Student: The target is an NAD(P)H-dependent oxidoreductase from Desulfovibrionaceae: MNDTLHFLGISGSLRRQSRNTGLLRCAARSLPEGVSMDIADISDLPLYNEDMEKPASAARLIDQIRRADALVLACPEYNYSWAPALKNALDWPSREPGNKVLAGKPVAILGAGGGMGTSRSQYHVRQSCVCFDLRPLNKPEFFSNAFSASFDQDGNLVDDKLIAQVAAMMRALADWTRLVSGK

The starting design is a 63-residue minibinder: QRLDFDPNSEDFDQRFFAFLDDAAALFGIDPDDEDDADVQALLRLFRENGGDSVATIRAFLQR

Folding the sequences together gives this model.
Amino acid sequence: MNDTLHFLGISGSLRRQSRNTGLLRCAARSLPEGVSMDIADISDLPLYNEDMEKPASAARLIDQIRRADALVLACPEYNYSWAPALKNALDWPSREPGNKVLAGKPVAILGAGGGMGTSRSQYHVRQSCVCFDLRPLNKPEFFSNAFSASFDQDGNLVDDKLIAQVAAMMRALADWTRLVSGK
Amino acid sequence: QRLDFDPNSEDFDQRFFAFLDDAAALFGIDPDDEDDADVQALLRLFRENGGDSVATIRAFLQR
Repeated sequence: MNDTLHFLGISGSLRRQSRNTGLLRCAARSLPEGVSMDIADISDLPLYNEDMEKPASAARLIDQIRRADALVLACPEYNYSWAPALKNALDWPSREPGNKVLAGKPVAILGAGGGMGTSRSQYHVRQSCVCFDLRPLNKPEFFSNAFSASFDQDGNLVDDKLIAQVAAMMRALADWTRLVSGK
Repeated sequence: QRLDFDPNSEDFDQRFFAFLDDAAALFGIDPDDEDDADVQALLRLFRENGGDSVATIRAFLQR
């Protein structure tokens, strides 16, 4: 039985009005038939520390990732690179035995930032996918300017052209997920 | 004044992008970081001051 795919969105921004989180809300509204999506709350996730007993927030996130057929990562760009919250959200599950939670999992990558559309941080994310053993979708790419009128003041994407591009990415991720999983 | 002041217009966007590049160079701000408090303050003040760069900088320095 095949069927419904489950995506998990993770935003690297903790800010309420983040356009990166808004991209995930757009993705969740733009899913092809047979796909559902949740958006993780990582606001209470402490920095990974091997001395720390796994906190409830990390256990919850790890379980969400384990159950997801694919991830949708909304990537802010801080200092040309990762937002630390996003990297941390992947570091916790990467320490699970045998990397069984992340290994082989399809991923879509998108972002909203300055004039480069978070393209540099997105390439750093792709670089780390080698070690995490994630399977990122190569095309389509999505880079957007968080300061543009394409987003409203609450951070929602309201530009029909960009909404259509997010929808196309969600369809491509669903196709990629079915291919990678042998479905 | 009309179209140039609409904070949701593409014309406003282009003016803000140019302003932000200049302000970022001046103040050592990361113009790519939508979560940066200074970037958010500059955007808010730019809108509040009708896209006037000098007024925005003045207001930003007085925070």

Where do they meet?

Tutor: Mostly on target loops. The site includes a basic patch around R15 and R19, a stretch from E77 to Y80, G114 and nearby R120, and a segment from N145 to A149. The binder's F16, F17 and L20 in helix 1 and V39 in helix 2 gather around target F147. Between those helices, an acidic loop carrying D30, D32, D33, E34 and D35 reaches across the rest of the site. All structures and outcomes here are computed predictions, untested by experiment.

Student: How does the mutant F17V/D30A/Q40A fare?

Tutor: It badly underperforms the start in silico, with no reliable placement on the target. In the starting binder, F17 rests against target N145, F147 and S148, D30 hydrogen-bonds to the backbone of target N79, and Q40 lies against target R15. Shortening all three probably removes support across the site, though their shares can't be separated. The start remains the running best.

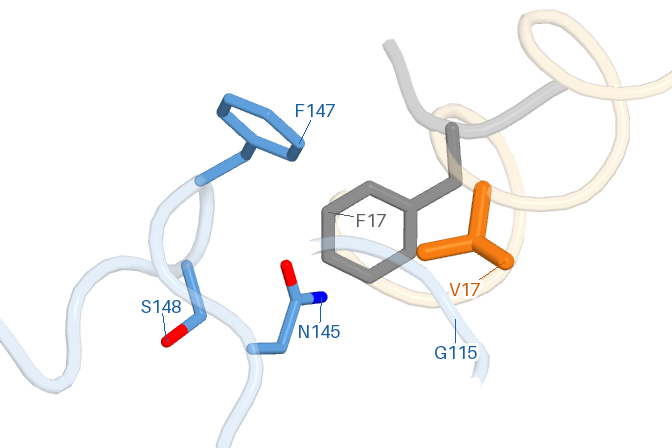
F17V is shown near target N145, F147 and S148, with the old side chain gray, the new one orange and the target's residues blue. Here and below, any dashes link polar atoms that lie close in one sampled model; the text follows the consensus of the predictions, so the two can differ.

Student: What about D13A, in helix 1?

Tutor: Predicted binding is about the same, so it isn't kept. D13 touches target S148 and hydrogen-bonds to the backbone of A149; alanine touches both without that bond. Elsewhere, binder E34 gains a salt bridge to target R19 and loses its hydrogen bond to N20, while binder F17 loses contact with target S148. The aspartate seems dispensable.

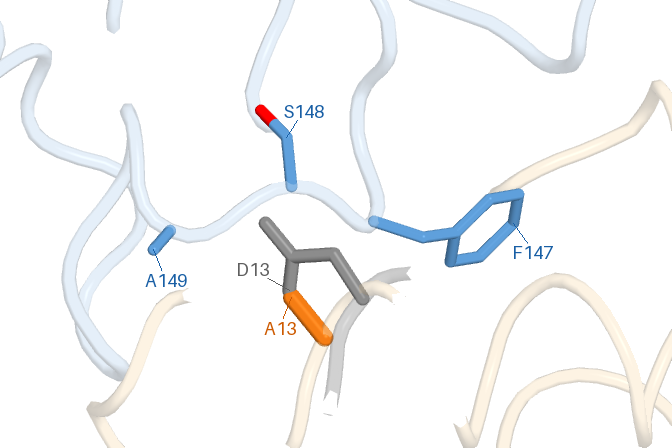
D13A is shown with target F147, S148 and A149.

Student: And D35N/V39F/R47F, spanning the loop and helix 2?

Tutor: That is predicted to impair binding severely and is discarded. Binder D35 has a salt bridge to target R15 and hydrogen bonds to S13 and Y78, and asparagine lacks the charge for that bridge. Phenylalanine at 39 may also crowd target F147, outweighing any relief from removing binder R47's positive charge near target R19. With no trustworthy pose for the mutant, these are inferences.

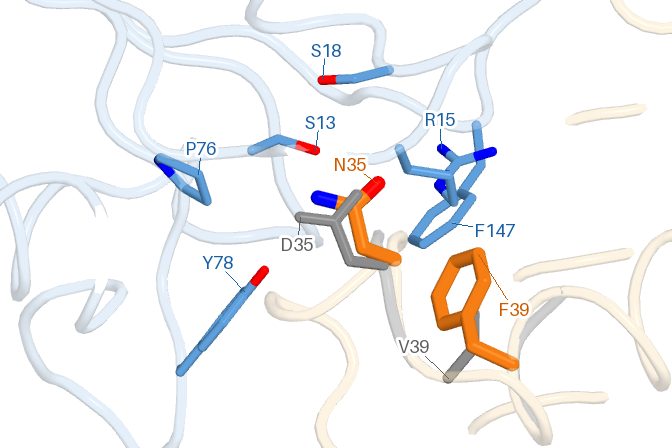
D35N and V39F are laid onto the earlier design's pose, near target S13, R15, Y78 and F147.

Student: What does D33T do on its own?

Tutor: It is computed to be highly unfavorable, leaving no convincing complex, so the start stands. Binder D33 simply leans on target Y78, which hardly explains so large an effect. Threonine branches close to the backbone and might disturb the loop shape that positions its neighbors.

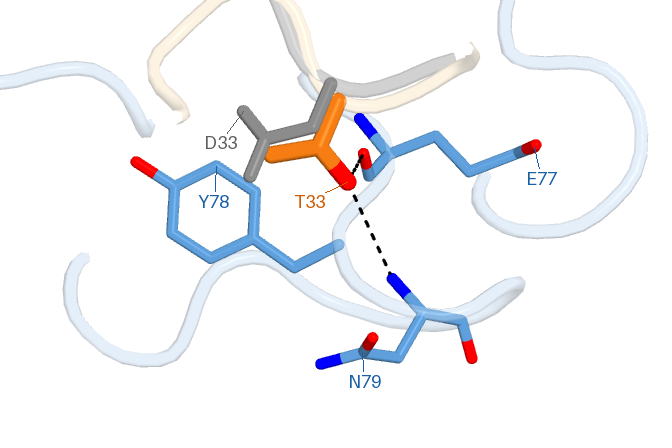
D33T appears beside target E77, Y78 and N79.

Student: How about Q40L, in helix 2?

Tutor: It is expected to enhance affinity and becomes the running best. Leucine lies against target R15, just as glutamine does, so no new partner accounts for the gain. Plausibly, a nonpolar side chain is a better match for the hydrocarbon stem of that arginine, leaving its charged tip to the binder's acidic loop.

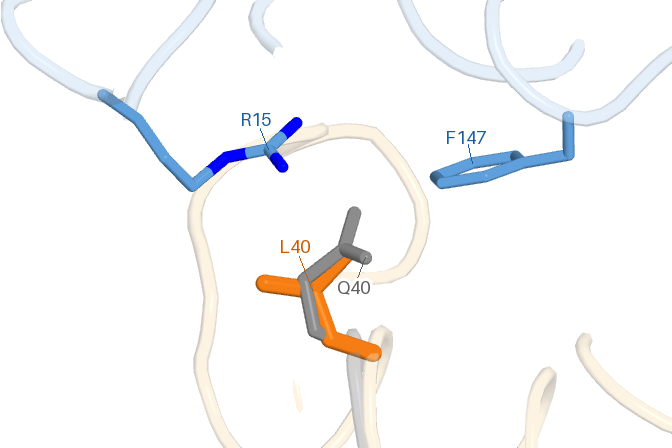
Q40L is shown with target R15 and F147.

Student: With L40 in place, what does D33N do?

Tutor: It is computed to be roughly neutral and isn't adopted. Asparagine keeps the contact with target Y78 and has nearly the shape of aspartate. Set beside the threonine result, this suggests that geometry matters more than charge at binder position 33.

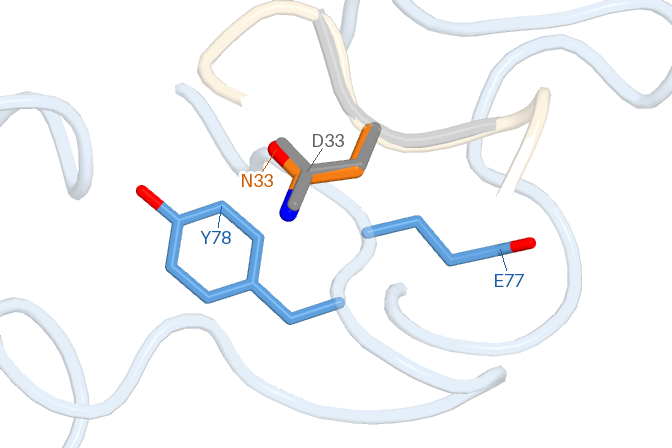
D33N appears next to target E77 and Y78.

Student: What happens with F16R/D35E/L43M?

Tutor: Affinity is expected to fall sharply, and the running best stays. No dependable pose emerges. Binder F16 sits against target F147 and L43, in helix 2, grazes it, so arginine would bring charge into a nonpolar cluster. Glutamate at 35 keeps its charge but may overreach target S13, R15 and Y78. Any of the changes could contribute.

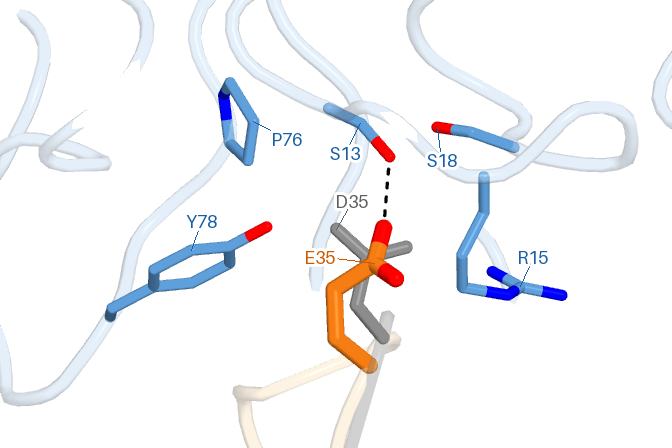
D35E is shown among target S13, R15, S18 and Y78.

Student: And D30Q/D32Q/L40Y?

Tutor: It underperforms by a wide margin in silico and is dropped, with its position on the target unresolved. Binder D30 bonds to the backbone of target N79, while binder D32 has a salt bridge to target R120 and a backbone hydrogen bond to G114. The longer glutamines may not fit those distances, and tyrosine may be too bulky where leucine meets target R15.

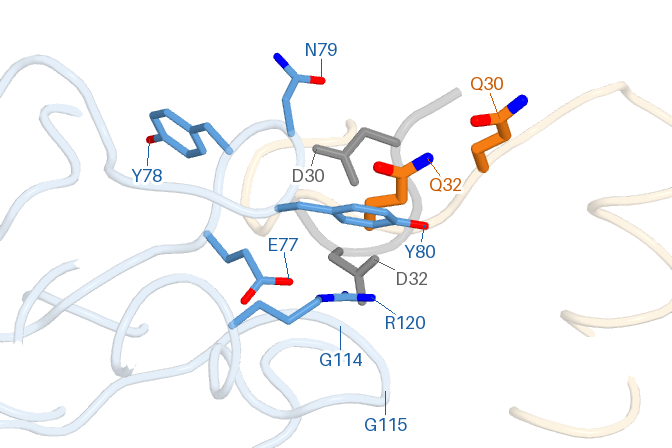
D32Q and D30Q are shown with target E77, N79, G114 and R120.

Student: What comes of D11E/F17M/D33N?

Tutor: This mutant is predicted to improve binding, and all three changes are carried forward. Where F17 meets target N145, F147 and S148, methionine meets G114 and F147, and binder D32 gives up its contacts with target G114. Binder N33 still touches target Y78, and position 11 in helix 1 has no lasting contact either way. Since D33N alone makes little difference, a better fit by the flexible methionine is a reasonable guess, but no mutant isolates it.

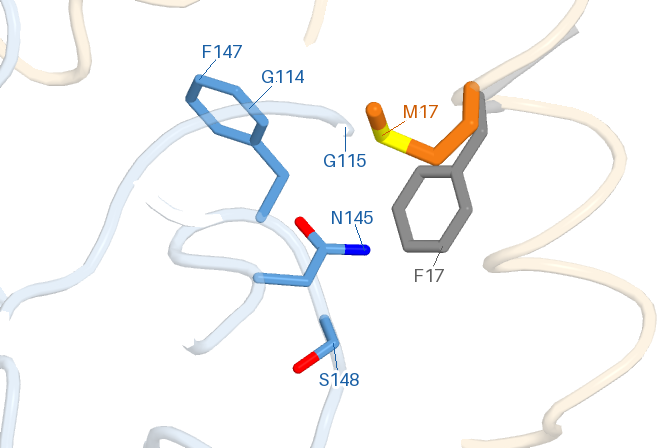
F17M appears with target G114, N145, F147 and S148.

Student: What about Q14A, in helix 1?

Tutor: It performs about level with the running best in silico and is left out. Neither glutamine nor alanine holds a contact with the target, so trimming this side chain has little to disturb.

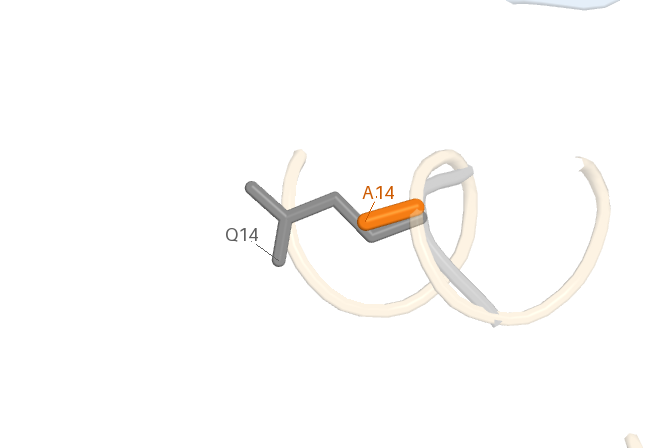
Q14A is shown with no target residue near enough to draw.

Student: And P31G, in the loop?

Tutor: Expected affinity hardly moves, so proline stays. Both residues only brush target G114 and F147. Binder D32 regains its backbone hydrogen bond to target G114, and binder R47 is no longer close to target R19. Glycine's extra flexibility might offset those apparent benefits.

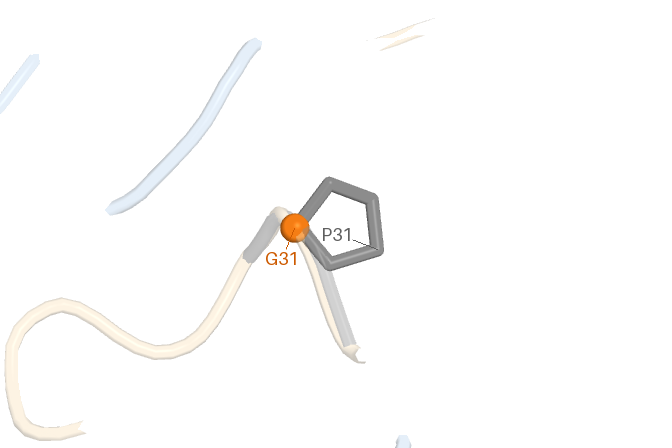
P31G appears alone, with no target residue within drawing range.

Student: How does N8F/D32L/R47I do?

Tutor: It is computed to be strongly unfavorable, yields no credible pose, and is set aside. Binder N8, in a loop, only skims target A149, and binder R47 sits near the like charge of target R19. Leucine at 32 would remove the salt bridge to target R120 and put a nonpolar group between that arginine and E77. That is a plausible cost, though the other changes may share the blame.

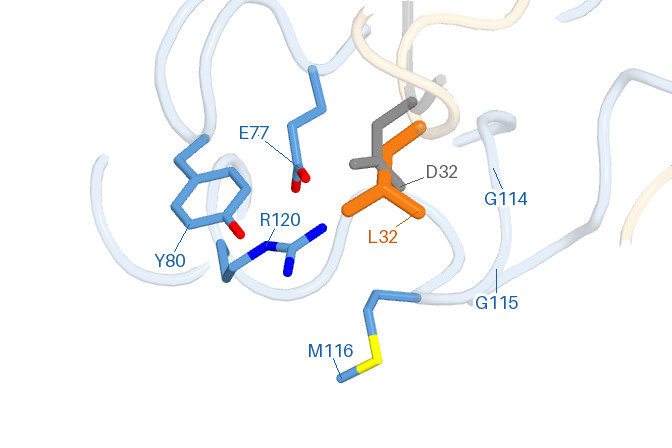
D32L is laid onto the earlier design's pose, near target E77, G114 and R120.

Student: What is the result for F5I/D21E/D32N?

Tutor: It outperforms the running best in silico and replaces it. Binder D32 pairs with target R120 but also sits near the negative E77. Asparagine hydrogen-bonds to R120 and still touches E77, presumably without the repulsion. Binder E34 also gains a hydrogen bond to the backbone of target N20. Positions 5, in a loop, and 21, in helix 1, make no persistent target contact before or after, so D32N is the likeliest contributor, although it isn't tested alone.

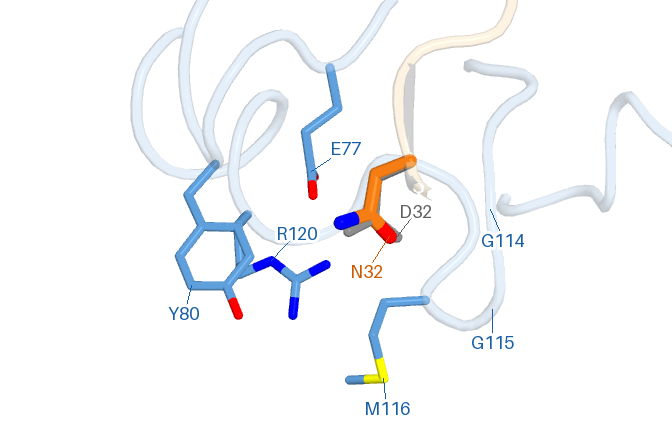
D32N is shown with target E77, G114 and R120.

Student: What does Q1R do, at the binder's N-terminus?

Tutor: Binding is predicted to be essentially unchanged, and glutamine is retained. Neither side chain engages the target steadily, so the added positive charge has no evident partner there.

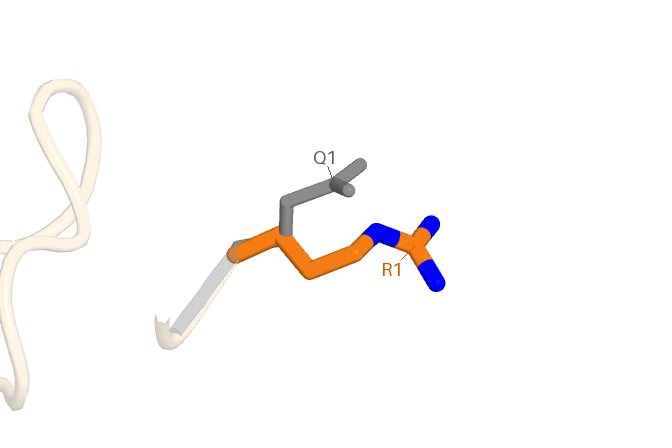
Q1R is shown without target residues, none being close enough.

Student: And L20V/N33D/R47I?

Tutor: That is expected to reduce affinity, so the running best holds. The shorter valine no longer reaches target F147, and binder M17 loses its contact with that residue too. Binder R47, which now hydrogen-bonds to the backbone of target F147 despite the nearby R19, gives way to an isoleucine with no stable contact. Position 33 keeps touching target Y78, and aspartate and asparagine have looked interchangeable there, so the looser hold on F147 is the likelier cause.

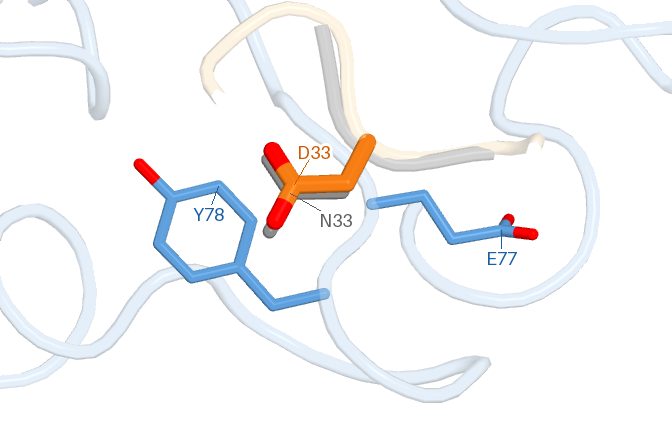
N33D appears beside target E77 and Y78.

Student: How about F16L/D30N/E34L?

Tutor: It is predicted to impair binding greatly and isn't kept; the binder finds no well-defined position. In the running best, E34 forms a salt bridge with target R15, hydrogen-bonds to S18 and N20, and also bonds to the backbone of R19 and N20. A leucine side chain can make none of those bonds. The other changes may also weaken the contacts of binder F16 with target F147 and binder D30 with target N79.

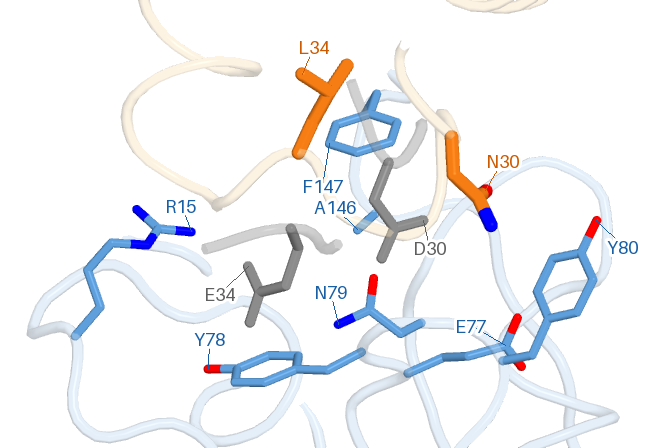
E34L and D30N are laid onto the earlier design's pose, near target R15, Y78, N79 and F147.

Student: What happens with F16H/P31L/E34I?

Tutor: In silico it falls far below the running best, which stays, and its pose is too uncertain to read. Isoleucine would put a nonpolar group in the polar pocket that holds binder E34. Histidine also offers target F147 a more polar partner than phenylalanine, and losing proline may reshape the loop, so the cause can't be pinned to one position.

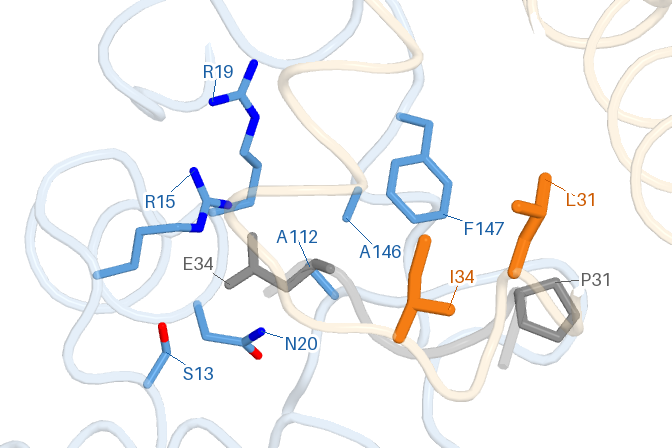
E34I and P31L are laid onto the earlier design's pose, near target R15, R19, N20 and F147.

Student: And P31V/E34S/R47M?

Tutor: It is computed to be very unfavorable, gives no reliable complex, and is discarded. Serine can hydrogen-bond, but it is uncharged and probably too short to stand in for glutamate among target R15, S18 and N20. Methionine would forfeit binder R47's bond to the backbone of target F147, and valine may strain the loop. Every mutant replacing E34 fares very poorly, though each carries other changes too.

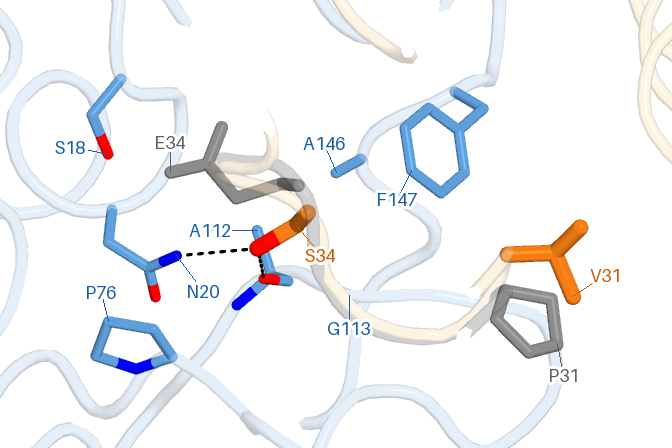
E34S and P31V are shown with target S18, N20, A146 and F147.

Student: Which design is best overall?

Tutor: The one carrying F5I/D11E/F17M/D21E/D32N/D33N/Q40L, which far outperforms the start in silico and has a confidently predicted interface: QRLDIDPNSEEFDQRFMAFLEDAAALFGIDPNNEDDADVLALLRLFRENGGDSVATIRAFLQR

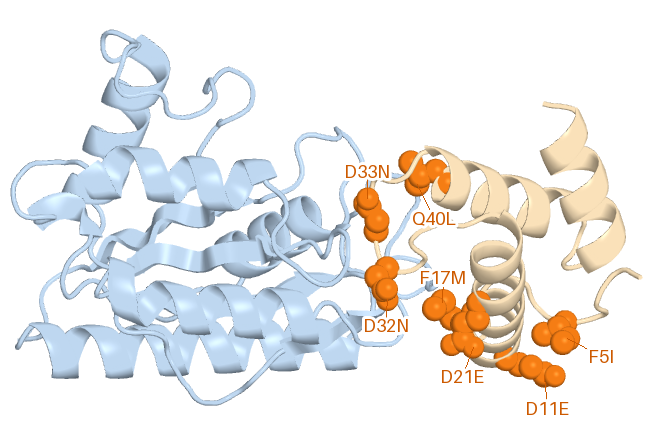
The whole final complex is shown with the target pale blue, the binder pale orange and the side chains that differ from the start as orange spheres.

Student: So what does this target want from a binder?

Tutor: The predictions favor a nonpolar cradle for target F147, built from binder F16, M17, L20, V39 and L43, with R47 bonding to the target backbone there. They also favor keeping binder E34 and D35 as acidic anchors at target R15 and the polar groups around it, with leucine at 40 lying against that arginine. Binder D30 stays at the backbone of target N79. Between target E77 and R120, a short, neutral hydrogen-bonding residue such as N32 appears to suit, and position 33 accepts asparagine or aspartate against target Y78.

Binder positions 1, 13, 14 and 31 tolerate the single changes tried. The predictions argue directly against threonine at 33. Less directly, because the evidence comes from combined changes, they argue against replacing E34 or D35, putting a longer or nonpolar side chain at 32, and shrinking, crowding or charging the cradle around target F147.